# Side-chain replacements in an antibody Fv against ribosomal protein eL22

The target is large ribosomal subunit protein eL22 from Alveolata: MAKAHMRAAGSGRGAGGKKGAAAKPVKVKFTVDCQKPVDDNIIEAKGLERFLQTHIKVDGKCNNLGDRVQVSREKAKVFVTAELPFSKRYIKYLTKKYLKKQMLRDFMRVVSSRDTVYELRYFQMPQEDETAA

The starting Fv (chains H: and L:, each numbered sequentially; target residues carry no prefix): VH: QVQLVQSGAEVKKPGASVKVSCKGSGYTFTITRYHWVRQAPGQRLEWIGEIFQFNGETKYNQKFKGRVTLTVDISASTAYMELSSLRSEDTAVYYCARYWIDFSRQEPKYIWGQGTLVTVSS VL: DVVMTQSPLSLPVTPGEPASISCRSSQSFLDSDGSNGLNWYLQKPGQSPQLLIYGVSNRASGVPDRFSGSGSGTDFTLKISRVEAEDVGVYYCMQQLQVPYTFGQGTKVEIK

Here is the predicted structure of the unmutated complex.
């Protein structure tokens, strides 16, 4: 969760006034690569982008991203650019929640492919004919 | 071997309806959608619409809006296309195509039915 | 609707020689949601269409490696490095960029 990974900005560093010395917050750009399901017309990347924009909590509140978290998209890749600390696993959690909303959780997983990158991959639990069918 | 079998040829009068079936065999549960495409004599292929099996969503070519209904019977592994208010220009071979995801290979698979000739004549 | 324009419409070839088919989209795939939904199909005489290439450049299962696809934006190409007699038929490109999905006119490939 973004709020859970952020420290109070003034905790011992920013006696409030020390802005001029390149005290720019460190940001990391996390990626959710949706290329496969987008190419297969299973999802729209802009749907995930909007979901993350509205569901990432900052200070315990949704729709409160401000300048600390930016959600953007380039083609089939959705980016979360956030001030550290910010958890990559929080992005995984929300992305899984989105897949469940889209009825895709039985077919897709969110897999870490690099330090700051998740990829959507197809997956199916072994369920022989759903027995109820 | 995955295979799609479509219902037989139909001869219809203008104003009637036709319902074409498209039955798969050898399939297990997966992300699946069915496209419907037609080909009038000497013409290019024309996309009619698609239906996603896993959520029932449909998309239609606006050209056919109001006249086409796509459905799927999941338990029978059968997709249907119903086209109403038939006109002579609807004479074509109608194809279904099943698109599904091979989860182990992380790739799509795509097969076509054999086609169903629908002839509309007075 | 997105118009797909193929060139040439008729392509007589000599076996063993290369062939190239062009497909141009009236709308750029660069302006889309990142979809690479440009496919190529072959309809052999008397048969239903079959998928050759999906996602611009990916060969479908069982398609020989003499077939390759490339392109971006509005311009796409299917190449056959050495045409064989079994490659005759009508080739179609198709966009899945936006509904309705549309096909090119077709390119009839036949042996000289």
């Amino acid at each position: 969760m973004a709020k859970a990974h952020m420290r109070a900005a003034g905790s011992g560093r920013g006696a409030g006034g020390k802005k001029g010395a390149a005290a720019k917050p460190v940001k990391v750009k996390f990626t959710v690569d949706c290329q496969k399901p987008v190419d297969d017309n299973i999802i729209e990347a802009k749907g995930l982008e909007r979901f993350l924009q509205t569901h990432i909590k900052v200070d315990g509140k949704c729709n409160n991203l401000g300048d600390r978290v930016q959600v953007s998209r380039e083609k089939a890749k959705v980016f979360v650019t956030a001030e550290l600390p910010f958890s990559k696993r929080y992005i995984k959690y929300l992305t899984k929640k989105y897949l469940k909303k889209q009825m895709l959780r039985d077919f897709m997983r969110v897999v870490s492919s690099r330090d700051t990158v998740y990829e959507l991959r197809y997956f199916q639990m072994p369920q022989e004919d759903e027995t109820a069918a | 071997q995955v295979q799609l079998v479509q219902s037989g040829a139909e001869v219809k009068k203008p104003g009637a309806s036709v319902k074409v079936s498209c039955k798969g065999s050898g399939y297990t549960f997966t992300i699946t959608r069915y496209h419907w495409v037609r080909q009038a004599p000497g013409q290019r292929l024309e996309w009619i619409g698609e239906i996603f099996q896993f959520n029932g969503e449909t998309k239609y070519n606006q050209k056919f809006k109001g006249r086409v209904t796509l459905t799927v019977d999941i338990s029978a592994s059968t997709a249907y296309m119903e086209l109403s208010s038939l006109r002579s220009e609807d004479t074509a071979v109608y194809y279904c195509a099943r698109y599904w995801i091979d989860f182990s290979r992380q790739e799509p698979k795509y097969i076509w039915g054999q086609g169903t000739l629908v002839t509309v004549s007075s | 609707d997105v118009v797909m324009t193929q060139s040439p419409l008729s392509l007589p070839v000599t076996p063993g020689e290369p062939a190239s088919i062009s497909c141009r989209s009236s709308q750029s795939f660069l302006d889309s949601d990142g979809s690479n939904g440009l496919n190529w199909y072959l309809q052999k005489p008397g048969q239903s269409p079959q998928l050759l290439i999906y996602g611009v450049s990916n060969r479908a299962s069982g398609v020989p490696d003499r077939f390759s696809g490339s392109g971006s934006g509005t311009d796409f190409t299917l190449k056959i490095s050495r045409v064989e007699a079994e490659d005759v038929g009508v080739y179609y490109c198709m966009q899945q960029l936006q509904v309705p999905y549309t096909f090119g006119q077709g390119t009839k490939v036949e042996i000289k």

Nothing here rests on a binding measurement, since every structure and outcome is predicted.

## H:Ile31Trp/H:Gln106Val/L:Asp33Tyr

Q: Will H:Ile31Trp/H:Gln106Val/L:Asp33Tyr let the binder engage the target more strongly?

A: No, it is predicted to engage far less strongly. In the parent sequence, the best design so far, H:Ile31 in CDR-H1 rests against target Phe107 and Tyr122. H:Gln106 in CDR-H3 contacts Lys36 and hydrogen-bonds to the Tyr122 backbone, while L:Asp33 in CDR-L1 forms salt bridges with Lys46 and Arg73. The replacements add bulk, remove an amide and erase a charge. The variant cannot be placed reliably on the target, and no single replacement can be blamed.

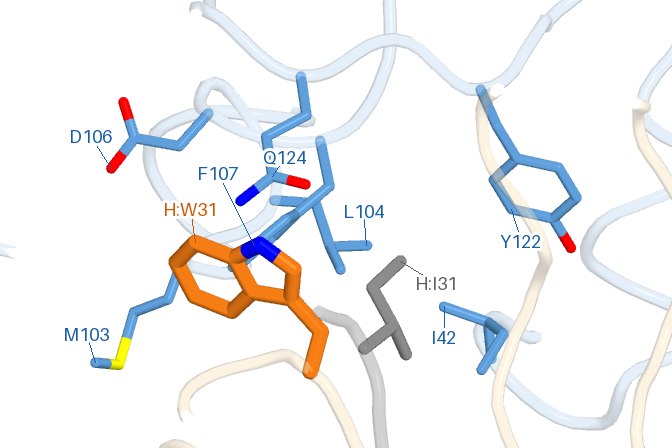
H:Ile31Trp laid onto the parent pose near target Phe107 and Tyr122, with the old side chain gray, the new one orange and target residues blue. The close-ups each come from a single predicted structure, whose polar contacts are dashed; the discussion ignores those that don't recur across predictions.

## L:Phe29Gly

Q: Should I prioritize L:Phe29Gly when choosing which binders to make?

A: No, deprioritize it; predicted binding falls sharply. L:Phe29 in CDR-L1 has no consistent contact with the target, and the variant's pose is uncertain, so contacts do not explain the loss. The ring may support the loop from within, where flexible glycine would leave a cavity.

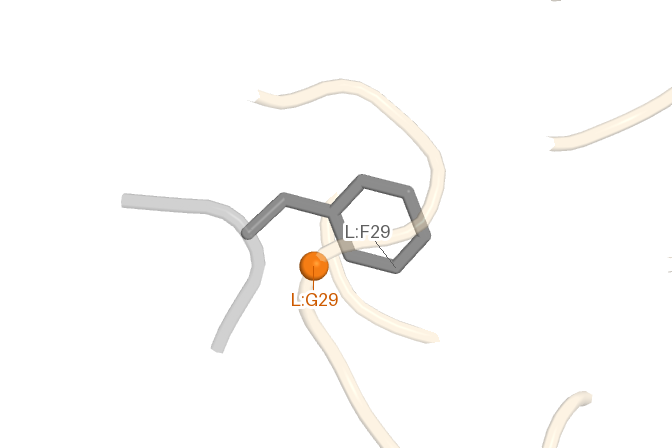
L:Phe29Gly, with no target residue near enough to draw.

## H:Pro108His

Q: What happens to binding in the H:Pro108His variant?

A: It is predicted to go down. H:Pro108 in CDR-H3 only grazes target Asp40, and the histidine variant yields no dependable pose. With so little direct contact to lose, proline's value may lie in restraining the loop's backbone.

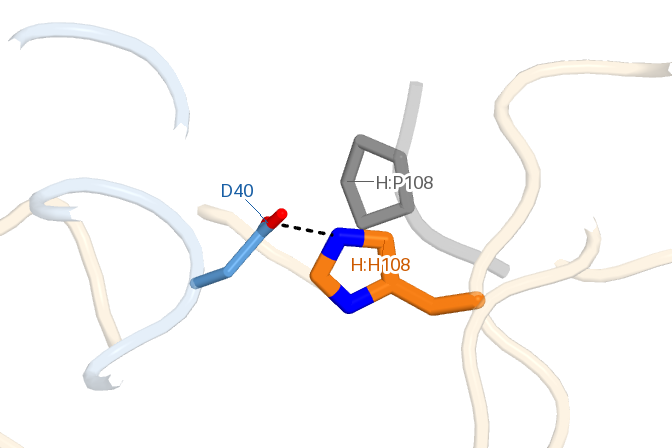
H:Pro108His beside target Asp40.

## H:Phe29Arg/H:Ile31Leu/H:Tyr99Lys

Q: Before I put H:Phe29Arg/H:Ile31Leu/H:Tyr99Lys on the order sheet, does it hurt binding?

A: No, it is predicted to help, and this variant becomes the parent sequence. In CDR-H1, H:Arg29 only brushes target Phe107, against which phenylalanine packs, while H:Leu31 keeps isoleucine's contacts with Phe107 and Tyr122 and adds Ile42. In CDR-H3, H:Lys99 trades tyrosine's packing against Asp40 for a hydrogen bond to its backbone. Leucine may fit the hydrophobic patch better, and lysine may suit the acidic surroundings, but their contributions and arginine's cannot be separated.

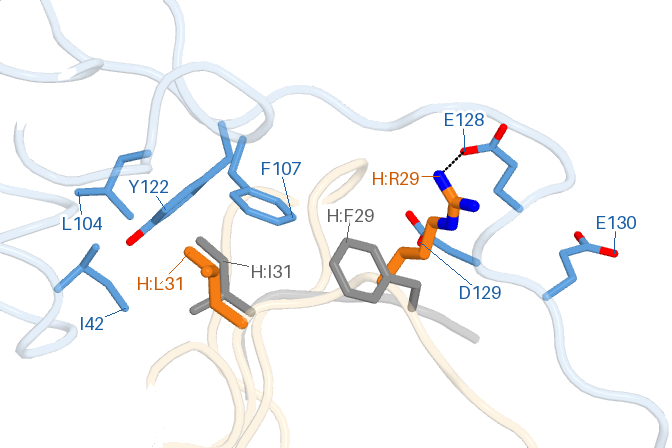
H:Ile31Leu and H:Phe29Arg with target Ile42, Phe107, Tyr122 and Glu128.

## L:Leu30Asp

Q: Does L:Leu30Asp improve binding to the target?

A: No, it is predicted to be roughly neutral and is not kept. L:Leu30 in CDR-L1 hardly reaches target Lys75, whereas aspartate forms a salt bridge with it. L:Tyr101 also gains a hydrogen bond to Asn41. The cost of drawing charged groups out of water may cancel the new attraction.

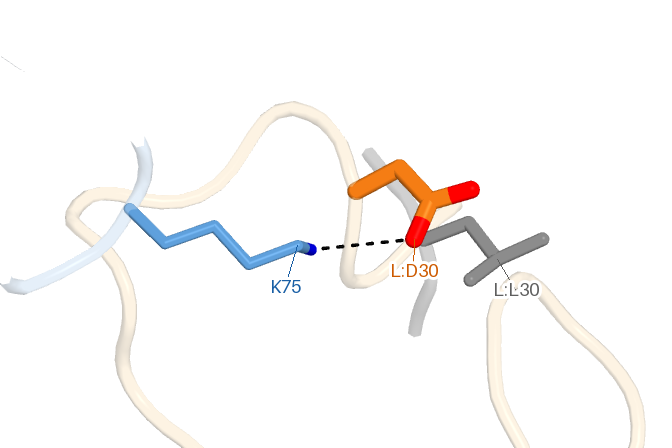
L:Leu30Asp beside target Lys75.

## H:Phe54Arg

Q: Will H:Phe54Arg give the binder a stronger hold on the target?

A: Yes, the modelled hold is stronger, and the replacement joins the parent sequence. Arginine preserves this CDR-H2 position's packing against target Met103 and Phe107 and adds a salt bridge to Asp106. Its long stem plausibly stands in for the ring while its tip reaches the acid. Among other changes, H:Lys59 pairs with Glu44 and H:Ile101 meets Ile42, although H:Gln106 loses its bond to the Tyr122 backbone.

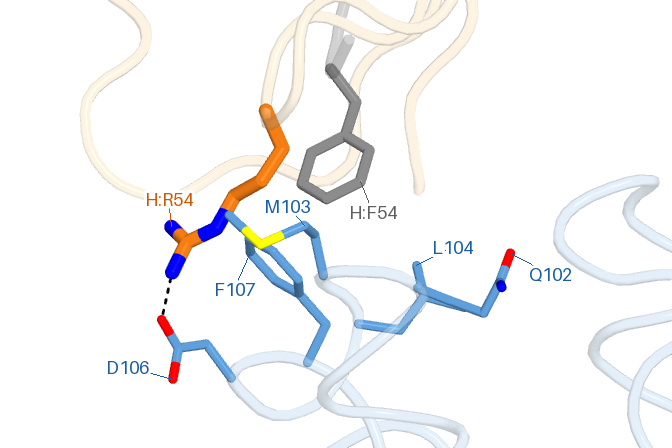
H:Phe54Arg with target Met103, Asp106 and Phe107.

## H:Gln106Ser

Q: Does H:Gln106Ser deserve priority among the binders to make?

A: Not particularly; predicted binding is about unchanged, so glutamine stays. Serine keeps this CDR-H3 residue's backbone hydrogen bond to target Lys36 but gives up packing against Tyr122 and bonds to Gln124 and the Phe123 backbone. Those contacts may be worth little, or a new bond from the L:Asn36 backbone to Asp39 may compensate.

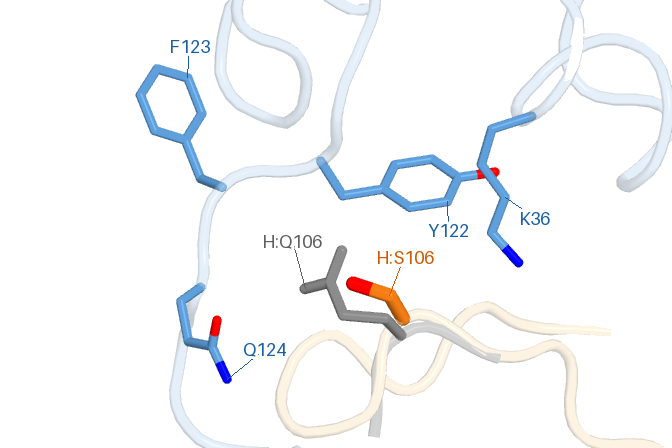
H:Gln106Ser with target Lys36, Tyr122, Phe123 and Gln124.

## H:Thr30Leu

Q: How does binding respond to H:Thr30Leu?

A: It is expected to drop. Leucine settles against target Phe107, which threonine at this CDR-H1 position only skims. However, H:Pro108 loses contact with Asp40, and L:Asp33 with Glu44 and the Ala45 backbone. Accommodating the larger side chain may compromise the fit elsewhere.

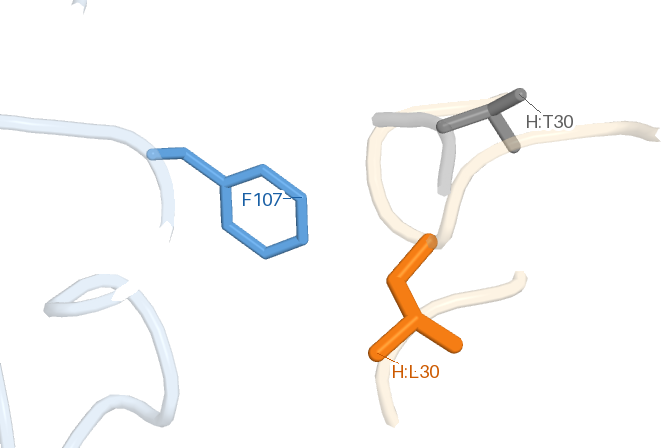
H:Thr30Leu near target Phe107, with the parent laid onto the variant's pose.

## H:Arg54Lys

Q: Before I order H:Arg54Lys, will it harm binding?

A: Yes, predicted binding suffers. Lysine retains both the packing against target Met103 and Phe107 and the salt bridge to Asp106, so these CDR-H2 contacts do not explain the decline. Elsewhere, the bridge from H:Lys59 to Glu44 disappears, as does L:Asp33 packing against Glu44 and Ala45. Positive charge alone seems insufficient, and arginine's broad, flat tip may seat the binder better.

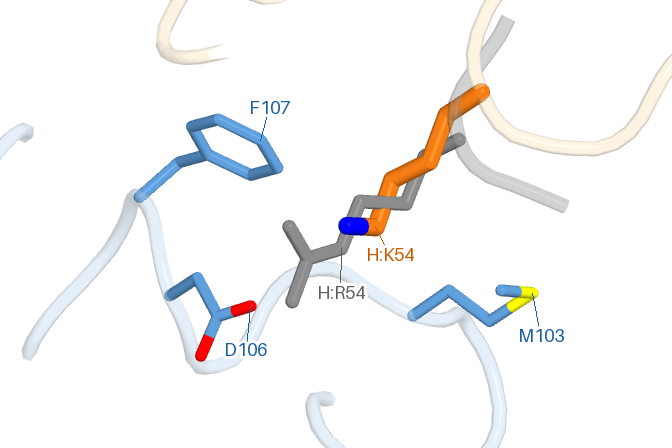
H:Arg54Lys with target Met103, Asp106 and Phe107.

## H:Asn55Ile

Q: Does H:Asn55Ile improve binding?

A: No, it makes computed binding worse. Both side chains lie against target Met103, but with isoleucine the CDR-H2 neighbour H:Arg54 loses its own contact there. H:Lys59 also parts from Glu44, and H:Ile101 from Ile42, although L:Asn36 gains a backbone bond to Asp39. Branching close to the backbone may distort a turn that accommodates asparagine.

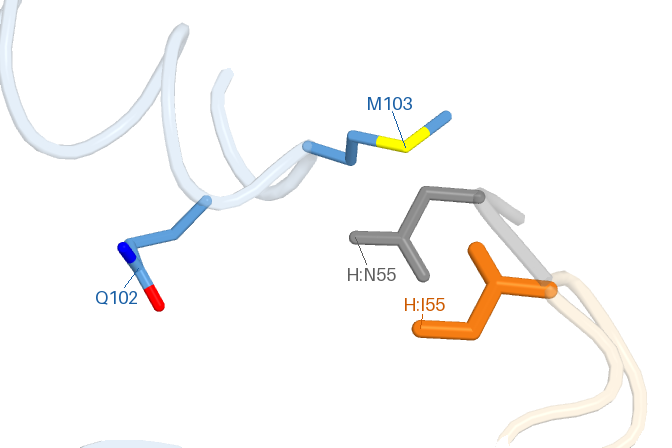
H:Asn55Ile with target Gln102 and Met103.

## H:Arg29Pro

Q: Will H:Arg29Pro let the binder engage more strongly?

A: No, weaker engagement is predicted. In the parent sequence, H:Arg29 lies along target Glu128, which proline scarcely reaches. H:Thr30 gains contacts with Glu128 and Phe107, but H:Leu31 leaves Ile42 and H:Pro108 leaves Asp40. Proline may reshape CDR-H1, and it also removes a positive charge beside an acidic stretch.

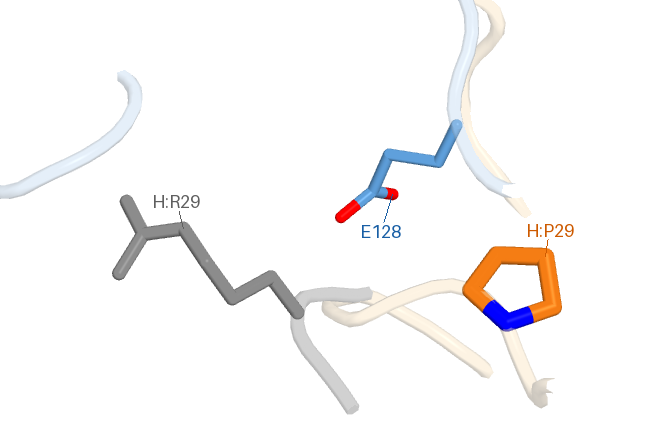
H:Arg29Pro near target Glu128, with the parent laid onto the variant's pose.

## L:Gly34Ala

Q: Should L:Gly34Ala be high on my list to make?

A: Yes, prioritize it; predicted binding rises, and this variant becomes the parent sequence. Glycine's backbone hydrogen bond to target Gln35 gives way to faint contact between alanine and Val38 and Asp39. Farther off, H:Ser25 bonds to Glu128, and H:Arg29 meets Phe107 and the Asp106 backbone, while some contacts, including H:Asn55 with Met103, lapse. The local contacts hardly explain the gain; alanine may stiffen CDR-L1 and adjust how the Fv sits.

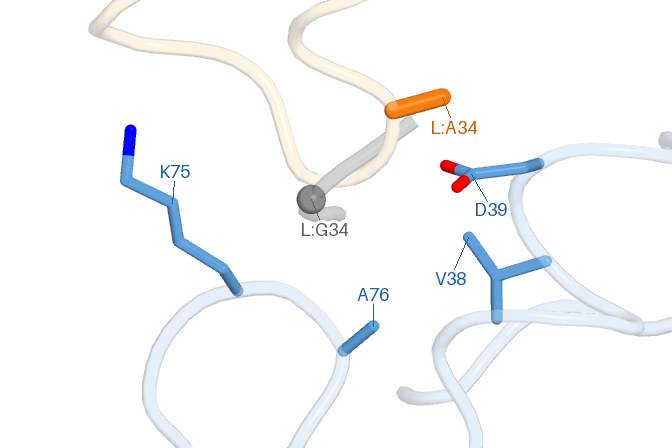
L:Gly34Ala with target Val38, Asp39, Lys75 and Ala76.

## L:Ser32Asn

Q: What happens to binding with L:Ser32Asn?

A: It is predicted to stay put, and serine remains. Either side chain at this CDR-L1 position makes only glancing contact with target Lys75. Exchanging small polar residues at the rim probably leaves both facing mostly water.

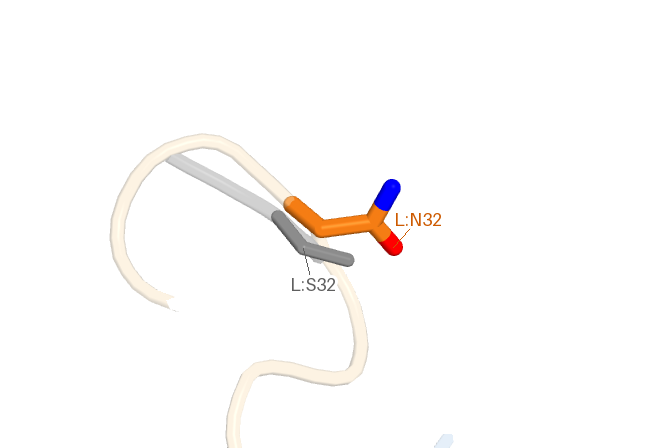
L:Ser32Asn, with no target residue within drawing range.

## H:Phe103Tyr

Q: Before H:Phe103Tyr goes on the order sheet, does it hurt binding?

A: Yes, modelled binding suffers badly. H:Phe103 in CDR-H3 nestles among target Phe107, Tyr122 and Met125, and tyrosine loses the Phe107 contact. H:Arg29 also lets go of Asp106 and Phe107, and H:Ser25 of Glu128. The added hydroxyl probably fits poorly in this hydrophobic site, where it needs both room and a hydrogen-bond partner.

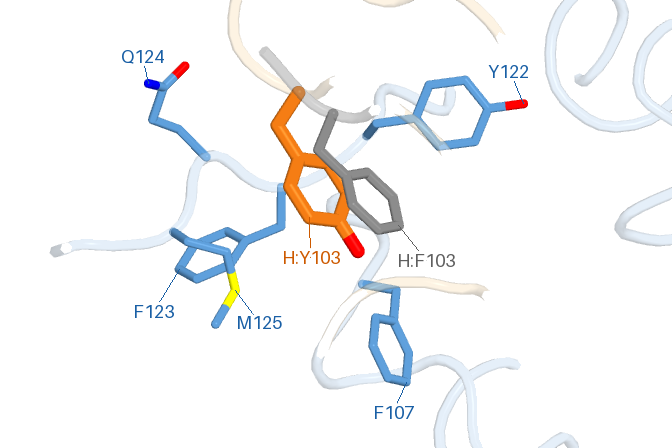
H:Phe103Tyr with target Phe107, Tyr122 and Met125.

## H:Arg29Leu/H:Leu31Ile/L:Ser32Gly

Q: Does H:Arg29Leu/H:Leu31Ile/L:Ser32Gly improve binding to the target?

A: No, binding is predicted to worsen. In CDR-H1, H:Leu29 keeps target Phe107 but loses arginine's contact with Met125 and its bond to the Asp106 backbone. H:Ile31 retains Ile42, Leu104 and Phe107 and adds Tyr122, while L:Gly32 in CDR-L1 gives up a marginal contact with Lys75. H:Ser25 and H:Tyr27 also separate from Glu128. Losing arginine is a plausible cause, but this variant does not isolate it.

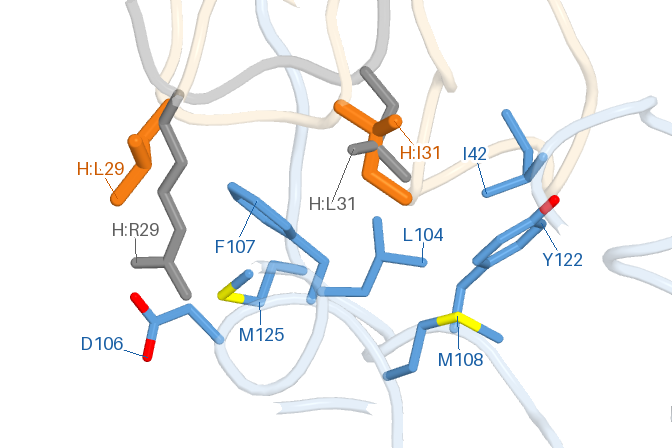
H:Leu31Ile and H:Arg29Leu with target Ile42, Asp106, Phe107 and Met125.

## L:Gln96Asn

Q: Will L:Gln96Asn strengthen the binder's grip?

A: No, the expected grip is about as strong, and glutamine stays. L:Gln96 in CDR-L3 just brushes target Asn41, whereas the shorter asparagine hydrogen-bonds to it. That bond may simply replace one with water, leaving little net benefit.

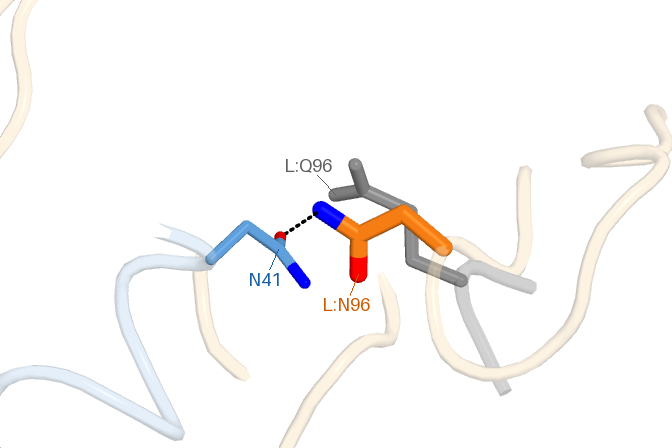
L:Gln96Asn beside target Asn41.

## H:Ile101Pro

Q: Should I prioritize making H:Ile101Pro?

A: No, deprioritize it; computed binding falls steeply. H:Ile101 in CDR-H3 spans target Asp40, Ile42 and Tyr122, whereas proline reaches only Tyr122. The binder shifts, bringing H:Phe52 onto Ile42 but taking H:Arg29 away from Asp106 and Phe107. Proline probably both underfills the site and constrains the loop unfavorably.

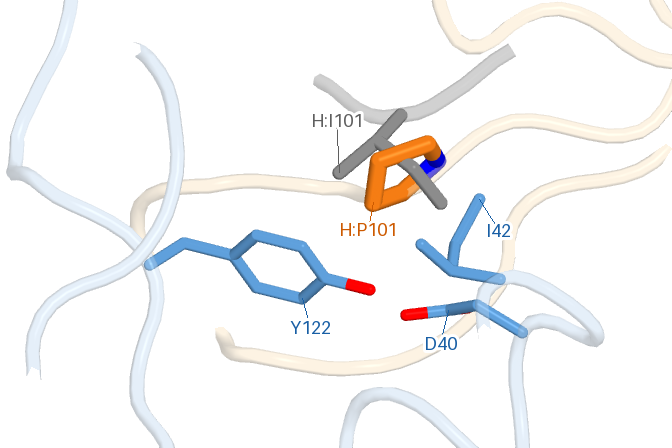
H:Ile101Pro with target Asp40, Ile42 and Tyr122.

## H:Phe29Arg/H:Ile31Leu/H:Phe54Arg/H:Tyr99Lys/L:Gly34Ala

The best design overall carries these replacements. It is predicted to bind far better than the starting Fv, with moderate confidence in the modelled interface.

Its sequence is: VH: QVQLVQSGAEVKKPGASVKVSCKGSGYTRTLTRYHWVRQAPGQRLEWIGEIFQRNGETKYNQKFKGRVTLTVDISASTAYMELSSLRSEDTAVYYCARKWIDFSRQEPKYIWGQGTLVTVSS VL: DVVMTQSPLSLPVTPGEPASISCRSSQSFLDSDASNGLNWYLQKPGQSPQLLIYGVSNRASGVPDRFSGSGSGTDFTLKISRVEAEDVGVYYCMQQLQVPYTFGQGTKVEIK

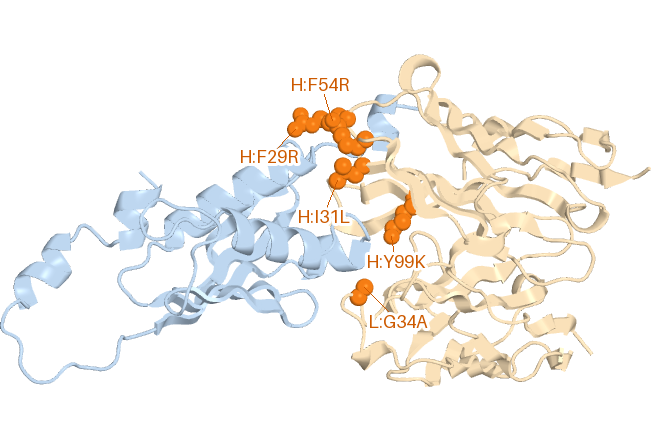
The whole final complex, with the target pale blue, the binder pale orange and side chains that differ from the start as orange spheres.

## What this target wants from a binder

The predictions favor a heavy chain that covers the hydrophobic surface formed by target Ile42, Leu104, Phe107, Tyr122 and Met125. Phenylalanine at H:103 and isoleucine at H:101 have the clearest support, with an aliphatic residue such as leucine alongside them at H:31.

Around that core, they favor long, positively charged side chains near the target's acids. Arginine at H:54 outperforms both phenylalanine and lysine, although its Asp106 salt bridge is absent from the final model. H:Arg29 and H:Lys99 bond to the target backbone at Asp106 and Asp40, but their gain is seen only together with H:Leu31. On the light chain, alanine is preferred to glycine at L:34, while new polar contacts at L:30 and L:96 bring no clear advantage.

The predictions argue against a hydroxyl on the H:103 ring, proline at H:29 or H:101, and larger hydrophobic residues at H:30 or H:55. They also favor keeping L:Phe29 and H:Pro108, which make little or no contact with the target but may hold their loops in shape.